# Nanobody mutations against LptC

The target was the LPS export ABC transporter periplasmic protein LptC from a Chlamydiia bacterium.

Target sequence: MIALIWVATLFARFDSHQLQRIAPAGKRIEIEDHSIWYIAPHSRSRIQDWKKGDTLQIYPNLDSFSNSSFPYYIKNKRKPLTPVASNLQLGPEKASTNAIWINQVHVANQQITLQNGQDKITHWQVEPKDKEFLKTWKPTQGIVIGNNKGLLSWWYSSCEYILINVNRGEWIRVQPLQN

Starting nanobody, numbered sequentially: QVQLVESGGGLVQPGGSLRLSCAASGSLESFFVLGWYRQAPGKQRELVAHIRSLGSTDYADSVKGRFTISRDNAKNTVYLQMNSLKPEDTAVYYCNEADPVGNRFTEPPGGGDESWGQGTQVTVSS

In silico complex, binder last:
């Protein structure tokens, strides 16, 4: 059915995450790749009614007053008006089939490939303005894929996603390379 | 409210072995990352090993290859097997939730001033 193919294509998001656990008092959450995210204290009451399996999206916190401590927002699609400030505590656990890490870095072509726990390889074009990060990004470093959402999104290139490098504490803008 | 109680320390000669236990009063699922810390006299408490929910482990360079952290979810217990012990391993050993990346936010992780157990003394001496 053509309509089913269209729906599947529209839902093929690389930045869709699922909540696994919430720690006592809402201090931390774990998502499907077993990465662990520390939640800003003032945001913890907002997650008390979050549920395992809720769809989450992660994007940069561009507020310069708070982003050194909490560089990422996490949005629950079931409660989209109350995102929470967060910081990555630990990256994906590689024993997870949902964990993602760097497979290859192609600095000259500004490209990077990622691998998951099922040996699936994905290919990505890196935003030219972010190319210098590729000089220090290396195979095996853990990745969480986020959304390239920001206050001034019209000033971005056409990159839709970010890659959060859990070993470097950095993120770059990327777009998938598909056939 | 899940409490952690350390045991298994003692006096041992260099080259010897000890196995420490960390018994939880409830499910280990209350913790995302569990770790063993140690504190020698006059020194800061340091993380020596941690274990994650799928069993992934990591170790401080000073103990790598000699210490093994493990967990038994059915018994709600975390273990530290210490082999080839050296005098510099002498310390009080504590079990707690771990923050192995270090604190990059404005408040301490769960291991700051919060409830540390009494620990278990390990003394390595001839």
């Amino acid at each position: 059915m053509i309509a089913l193919i269209w729906v599947a294509t529209l839902f093929a998001r690389f930045d869709s995450h699922q909540l696994q656990r919430i720690a006592p008092a809402g201090k931390r959450i774990e998502i499907e790749d077993h990465s662990i995210w520390y939640i800003a204290p003032h945001s913890r009451s907002r997650i008390q009614d979050w549920k395992k399996g809720d769809t989450l999206q992660i994007y940069p916190n561009l507020d310069s007053f708070s982003n050194s401590s909490f560089p990422y927002y996490i949005k629950n699609k079931r409660k989209p008006l109350t995102p929470v400030a967060s910081n990555l505590q630990l990256g994906p656990e590689k024993a997870s089939t949902n964990a993602i890490w760097i497979n290859q870095v192609h600095v000259a072509n500004q490209q990077i490939t990622l691998q998951n726990g099922q040996d699936k390889i994905t290919h990505w074009q890196v935003e030219p303005k972010d190319k210098e990060f590729l000089k220090t990004w290396k195979p095996t470093q853990g990745i969480v894929i986020g959304n390239n959402k920001g206050l001034l999104s019209w000033w971005y290139s056409s990159c839709e996603y970010i890659l959060i490098n859990v070993n470097r504490g950095e993120w770059i803008r990327v777009q998938p390379l598909q056939n | 409210q899940v409490q952690l109680v350390e045991s298994g320390g003692g006096l041992v000669q260099p080259g010897g072995s000890l196995r420490l236990s960390c018994a939880a009063s409830g499910s280990l699922e209350s913790f995302f990352v569990l770790g063993w810390y140690r504190q020698a006299p006059g020194k800061q408490r340091e993380l020596v090993a941690h274990i994650r929910s799928l069993g992934s482990t990591d170790y401080a360079d000073s103990v790598k290859g000699r210490f093994t952290i493990s967990r038994d979810n059915a018994k709600n217990t975390v273990y530290l097997q210490m082999n080839s012990l050296k005098p510099e391993d002498t310390a009080v050993y504590y079990c707690n939730e771990a923050d192995p990346v270090g604190n990059r936010f404005t408040e301490p992780p769960g291991g700051g001033d919060e409830s540390w157990g009494q620990g278990t003394q390990v003394t390595v001496s001839s």

All structures and binding outcomes here were predicted computationally, not measured.

## Round 1: F32->D, E97->D, F105->P, P108->R

In the starting template, CDR1's F32 lay against target R21, A23, R28–E30 and I36. In CDR3, E97 paired with target R28, F105 touched Y38 and N87, and P108 grazed Y38.

If adopted, these mutations were predicted to weaken binding greatly, so the template stayed. No reliable pose emerged. Replacing a well-packed aromatic ring with a small charged group was a plausible cause.

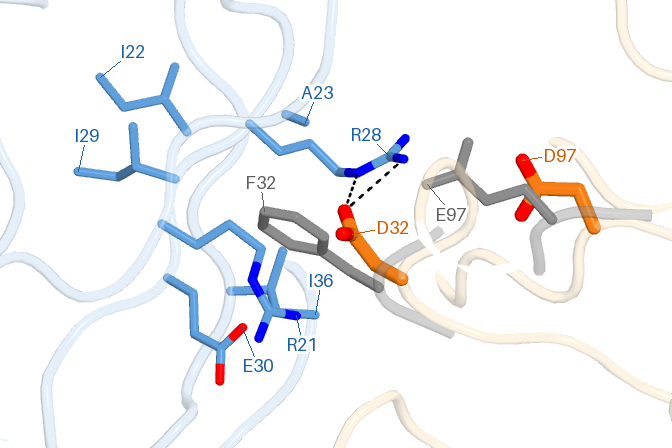
F32->D and E97->D near target R21, R28 and I36, with old side chains gray, new ones orange and target residues blue. These views use one predicted model apiece and draw its polar contacts as dashes; some don't hold up in repeat predictions, and the text doesn't count them.

## Round 2: E29->R, S53->P, T106->P, E107->D

Binder E29's backbone hydrogen-bonded to target R21, CDR2's S53 to E30 and H34, and E107 to Y38. T106 had no stable contact.

The modelled interaction suffered badly, and the set was dropped. R29 and D107 retained their partners, and D107's backbone reached target R28. P53, lacking a hydroxyl, lost serine's bonds, which may have outweighed the gains.

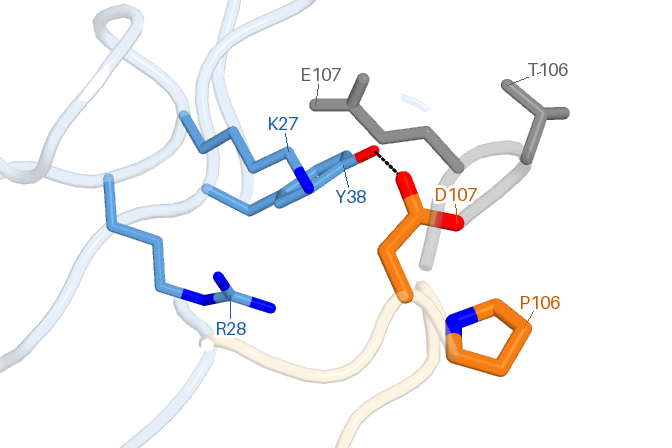
E107->D and T106->P near target K27, R28 and Y38, with the old binder overlaid on the new pose.

## Round 3: R52->A, F105->M, E107->N

CDR2's R52 bonded to the backbone of target H34 and G91 and rested on L90 and E93. Binder F105 and E107 both touched target Y38.

Relative to the template, this was a far poorer predicted binder and was discarded. A52 touched only target E93, while M105 and N107 disengaged. New bonds from binder S53 to target E93 apparently could not replace arginine's reach and the Y38 contacts.

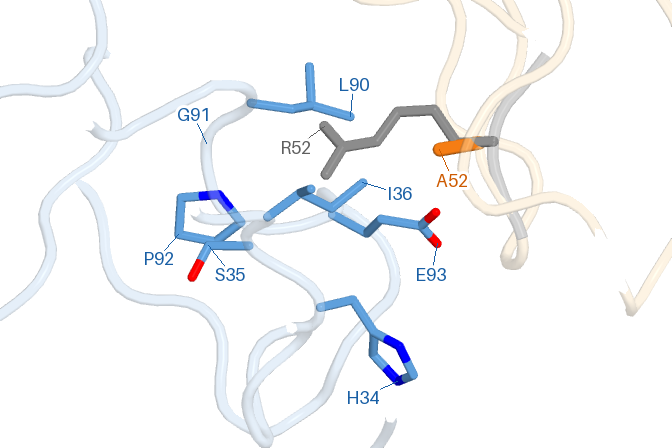
R52->A near target H34, L90, G91 and E93.

## Round 4: R52->Y, S53->D, D99->L, V101->A

Binder R52 and S53 both bonded to target H34, and S53 also to E30. In CDR3, D99 and V101 brushed target Q89 and L90, respectively.

This form was predicted to grip far less tightly and was rejected. Its pose was uncertain, but removing a positive charge and adding a negative one near target E30 and E93 was probably unfavorable.

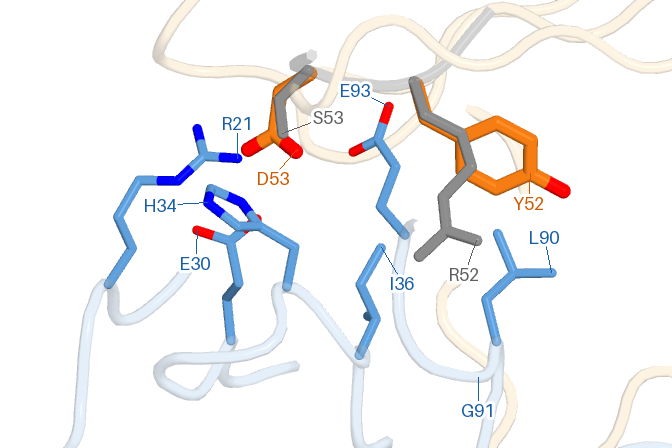
R52->Y and S53->D near target E30, H34 and E93, with the variant overlaid on the earlier pose.

## Round 5: F32->D, S53->Y, D99->Q, E107->I

Binder F32 packed around target R28–E30, S53 bonded to E30 and H34, D99 skimmed Q89, and E107 bonded to Y38.

With these mutations, the target was expected to be held much more weakly, and the template stood. As in round 1, a variant containing D32 lacked a dependable pose, suggesting that the ring mattered without isolating it.

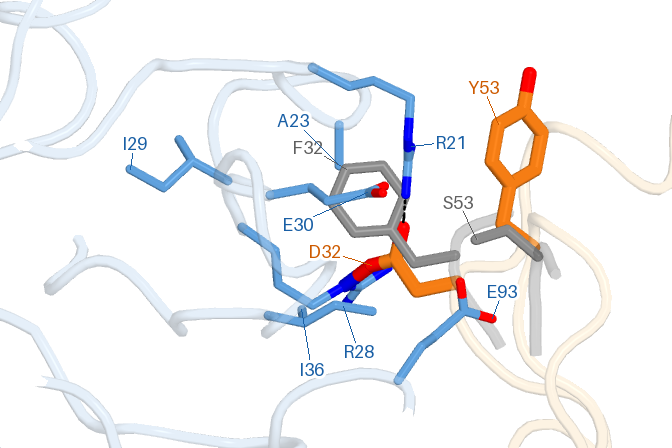
F32->D and S53->Y near target R21, E30, I36 and E93.

## Round 6: S53->L, S56->A, A98->S, E114->S

CDR2's S53 bonded to target E30 and H34, and S56 to E93. In CDR3, A98 grazed target Q89 and E114 had no lasting contact.

The computed interaction deteriorated sharply, so nothing carried forward. L53 only brushed the target, A56 kept its backbone bond but lost the side-chain one, and S98 and S114 made no stable contact. This polar patch seemed to suit the serine hydroxyls.

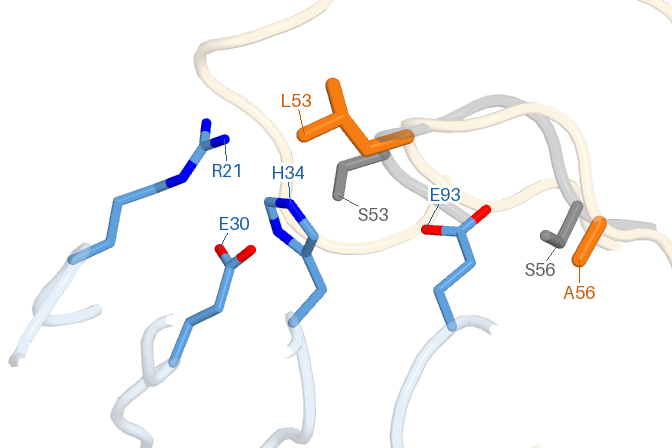
S53->L and S56->A near target E30, H34 and E93.

## Round 7: R52->K, E97->T, E107->M, G110->A

Binder R52 bonded to the target backbone at H34 and G91, E97 paired with R28, and E107 bonded to Y38. CDR3's G110 skimmed target K27 and R28.

Against the template, the variant was a much worse predicted binder and was set aside. No trustworthy pose was found. Lysine has fewer hydrogen-bond donors than arginine and threonine cannot form a salt bridge, so several polar links may have failed together.

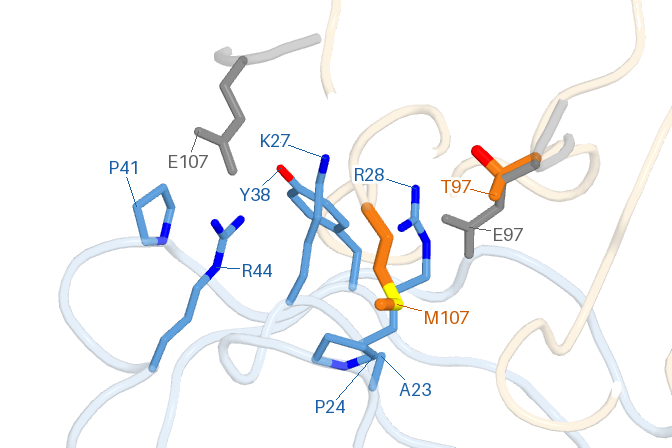
E107->M and E97->T near target K27, R28 and Y38, with the variant overlaid on the earlier pose.

## Round 8: L54->G, S56->P, F105->Y, G110->S

CDR2's L54 lay on target H34, E93, A95 and S96 and, like S56, bonded to E93. Binder F105 touched target Y38 and N87, while G110 grazed K27 and R28.

This form's modelled grip was far looser, and the template remained. The pose was unresolved, though glycine and proline could have distorted the CDR2 turn facing target E93.

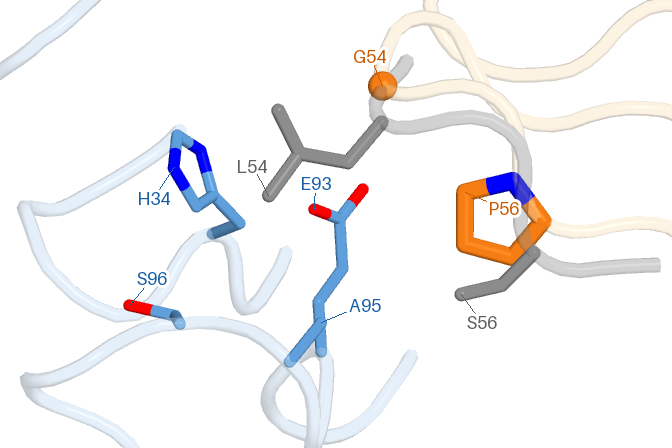
L54->G and S56->P near target H34, E93, A95 and S96.

## Round 9: L54->T, D99->S, T106->S, P108->S

Binder L54 packed against target H34, E93, A95 and S96. D99 and P108 lightly touched target Q89 and Y38, respectively, and T106 had no regular partner.

Adopting these mutations was predicted to weaken the hold, so they were dropped. T54 bonded to target E93 but lost leucine's packing. The pose shifted: binder E97 gained target K27, but E29, G55 and S56 lost backbone bonds, probably the greater cost.

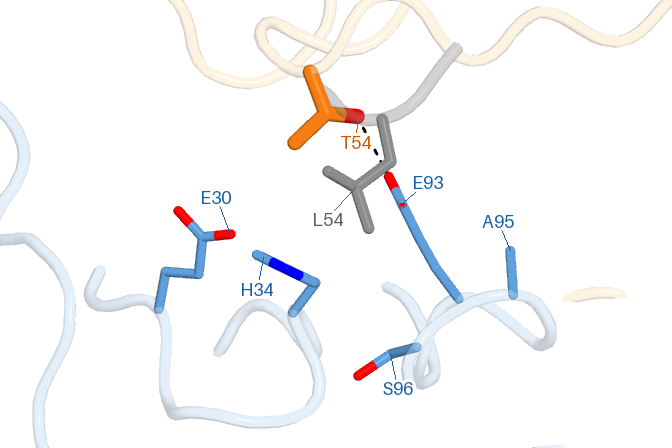
L54->T near target H34, E93, A95 and S96.

## Round 10: P100->V, V101->I, G102->N, G110->L

In CDR3, P100 packed on target L90 and V101 grazed it. G102 had no stable contact, and G110 brushed target K27 and R28.

The predicted interaction benefited, and this variant became the template. In a shifted pose, V100 added a backbone bond to target Q89, I101 packed on N87, and L110 grazed Y38. Binder N102 paired backbone to backbone with target L88 and Q89, and N103 with Q89, while D113 formed a salt bridge with K27. Pairing along this target strand likely drove the gain, though no single mutation could be credited.

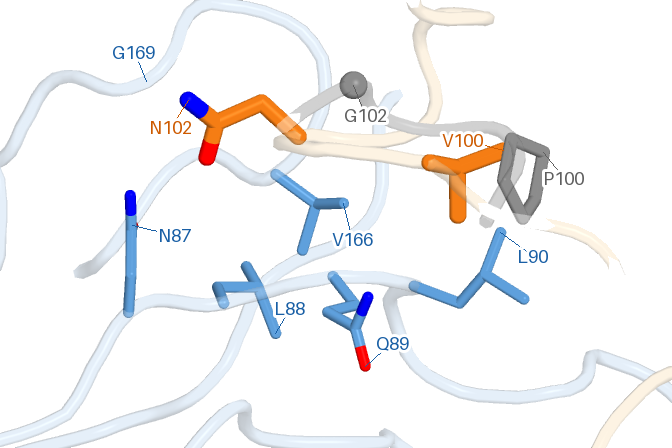
G102->N and P100->V near target N87–L90 and G169, with the old binder overlaid on the new pose.

## Round 11: E29->D, V33->I, G111->D, E114->R

In CDR1, E29's backbone bonded to target R21 and V33 touched L90. In CDR3, G111 had no steady partner, while E114 now paired with target K27.

Compared with the template, this was a better predicted binder and replaced it. D29 kept the backbone bond, the larger I33 reached target I36 and Q89 as well as L90, and D111 paired with K27. These gains presumably outweighed R114's like charge near target K27 and R28 and some lost CDR2 contacts. Binder S53 now bonded to target R21.

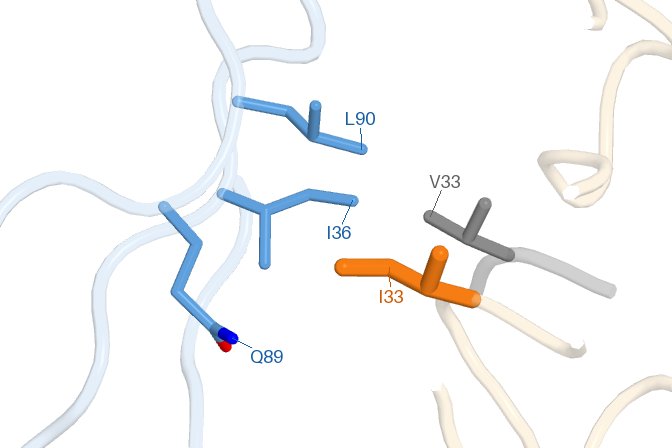
V33->I near target I36, Q89 and L90.

## Round 12: F105->M, P108->G, L110->I

Binder F105 and P108 by now had no stable target contact. L110 packed on target Y38 and bonded to it through the backbone.

This form was predicted to grip more tightly and became the template. I110 reproduced leucine's contacts, M105 and G108 remained free, and binder D99 lost a salt bridge to target R28. The contacts did not explain the gain.

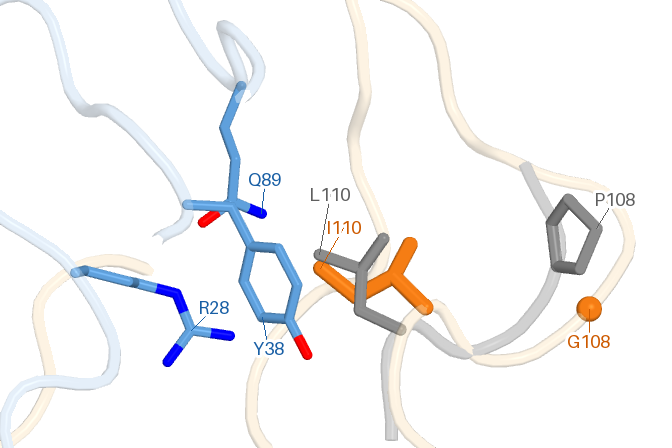
L110->I and P108->G near target R28, Y38 and Q89.

## Round 13: D29->E, S53->N, L54->V, A98->P

Binder D29's backbone and S53 bonded to target R21, L54 packed on H34 and E93, and A98 skimmed R28 and Q89.

With this set, the target was expected to be held more weakly, so the template stayed. V54 kept its partners and P98 grazed target Q89, but E29 only brushed R21 and N53 switched to E30. Losing the R21 bonds may have been responsible.

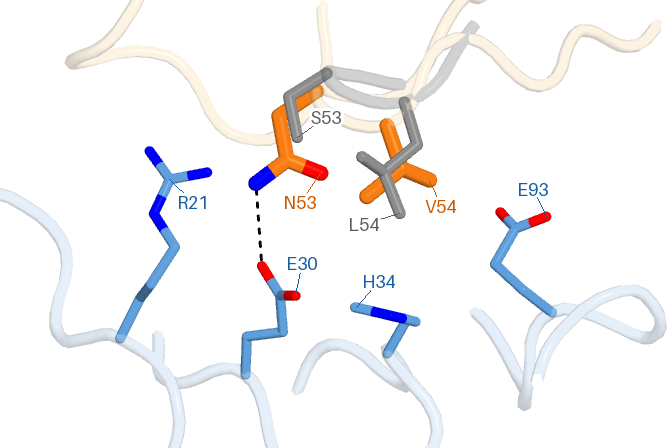
L54->V and S53->N near target R21, E30, H34 and E93.

## Round 14: L54->V, A98->P, N103->Q, I110->L

Binder L54 touched target H34 and E93, A98 grazed R28 and Q89, and I110 engaged Y38. N103 bonded to the target backbone at Q89 and G91 and packed on L90 and V166.

The modelled interaction suffered, and the set was rejected. Most contacts survived, and binder D111 gained target Y38 and R44. However, Q103 lost target V166, D29 lost R21, and I33 lost Q89, suggesting a poorer overall fit. V54 and P98 had also appeared in round 13, but were never tested alone.

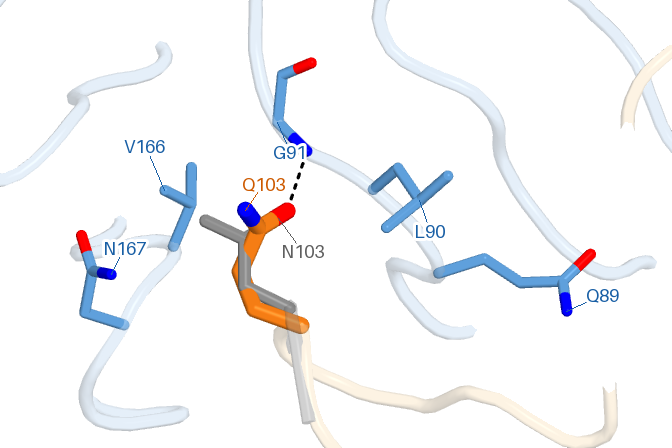
N103->Q near target Q89, L90, G91 and V166.

## Round 15: I33->V, V100->P, D111->G

Binder I33 packed on target I36, Q89 and L90, V100 engaged Q89 and L90, and D111 paired with K27.

These reversions gave a poorer predicted binder than the template and were dropped. P100 kept valine's contacts, so the Q89 bond did not require valine. V33 touched only target L90 and G111 lost the salt bridge. Binder L54 regained contacts, but N102, R104 and I110 each lost one. Reduced packing and charge pairing were the likely causes.

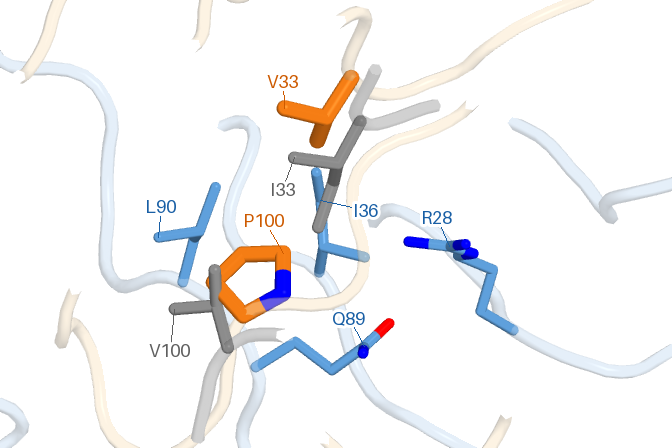
I33->V and V100->P near target I36, Q89 and L90.

## What the predictions favored

The best design was the round 12 template, carrying the mutations of rounds 10, 11 and 12. It had a confidently modelled interface and was predicted to bind far better than the start.

Final sequence: QVQLVESGGGLVQPGGSLRLSCAASGSLDSFFILGWYRQAPGKQRELVAHIRSLGSTDYADSVKGRFTISRDNAKNTVYLQMNSLKPEDTAVYYCNEADVINNRMTEGPIDGDRSWGQGTQVTVSS

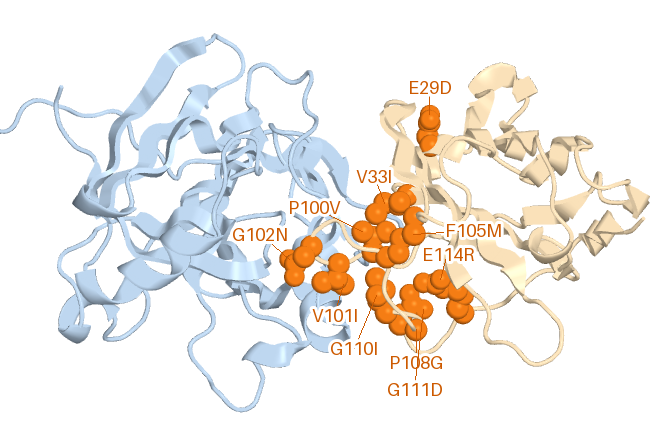
The final complex, with the target pale blue, the binder pale orange and side chains changed from the start as orange spheres.

Because mutations always came in groups, preferences at single positions remained inferences. In CDR1, the predictions favored aromatic F32 against target R28–E30 and I36, and the larger hydrophobic I33 against I36 and L90. In CDR2, they favored R52 reaching the target backbone and E93, small hydroxyl side chains at 53 and 56, and leucine at 54.

In CDR3, they favored V100, I101, N102 and N103 running along target N87–G91, with backbone pairing and packing on L90. Acidic E97 and D111 suited the target's basic K27/R28 patch, although binder R114 was tolerated nearby, and hydrophobic I110 covered target Y38.

The predictions argued against sets that put a charge at binder 32, replaced R52, removed the CDR2 hydroxyls, shortened L54 or I33, or stripped the acids facing target K27 and R28.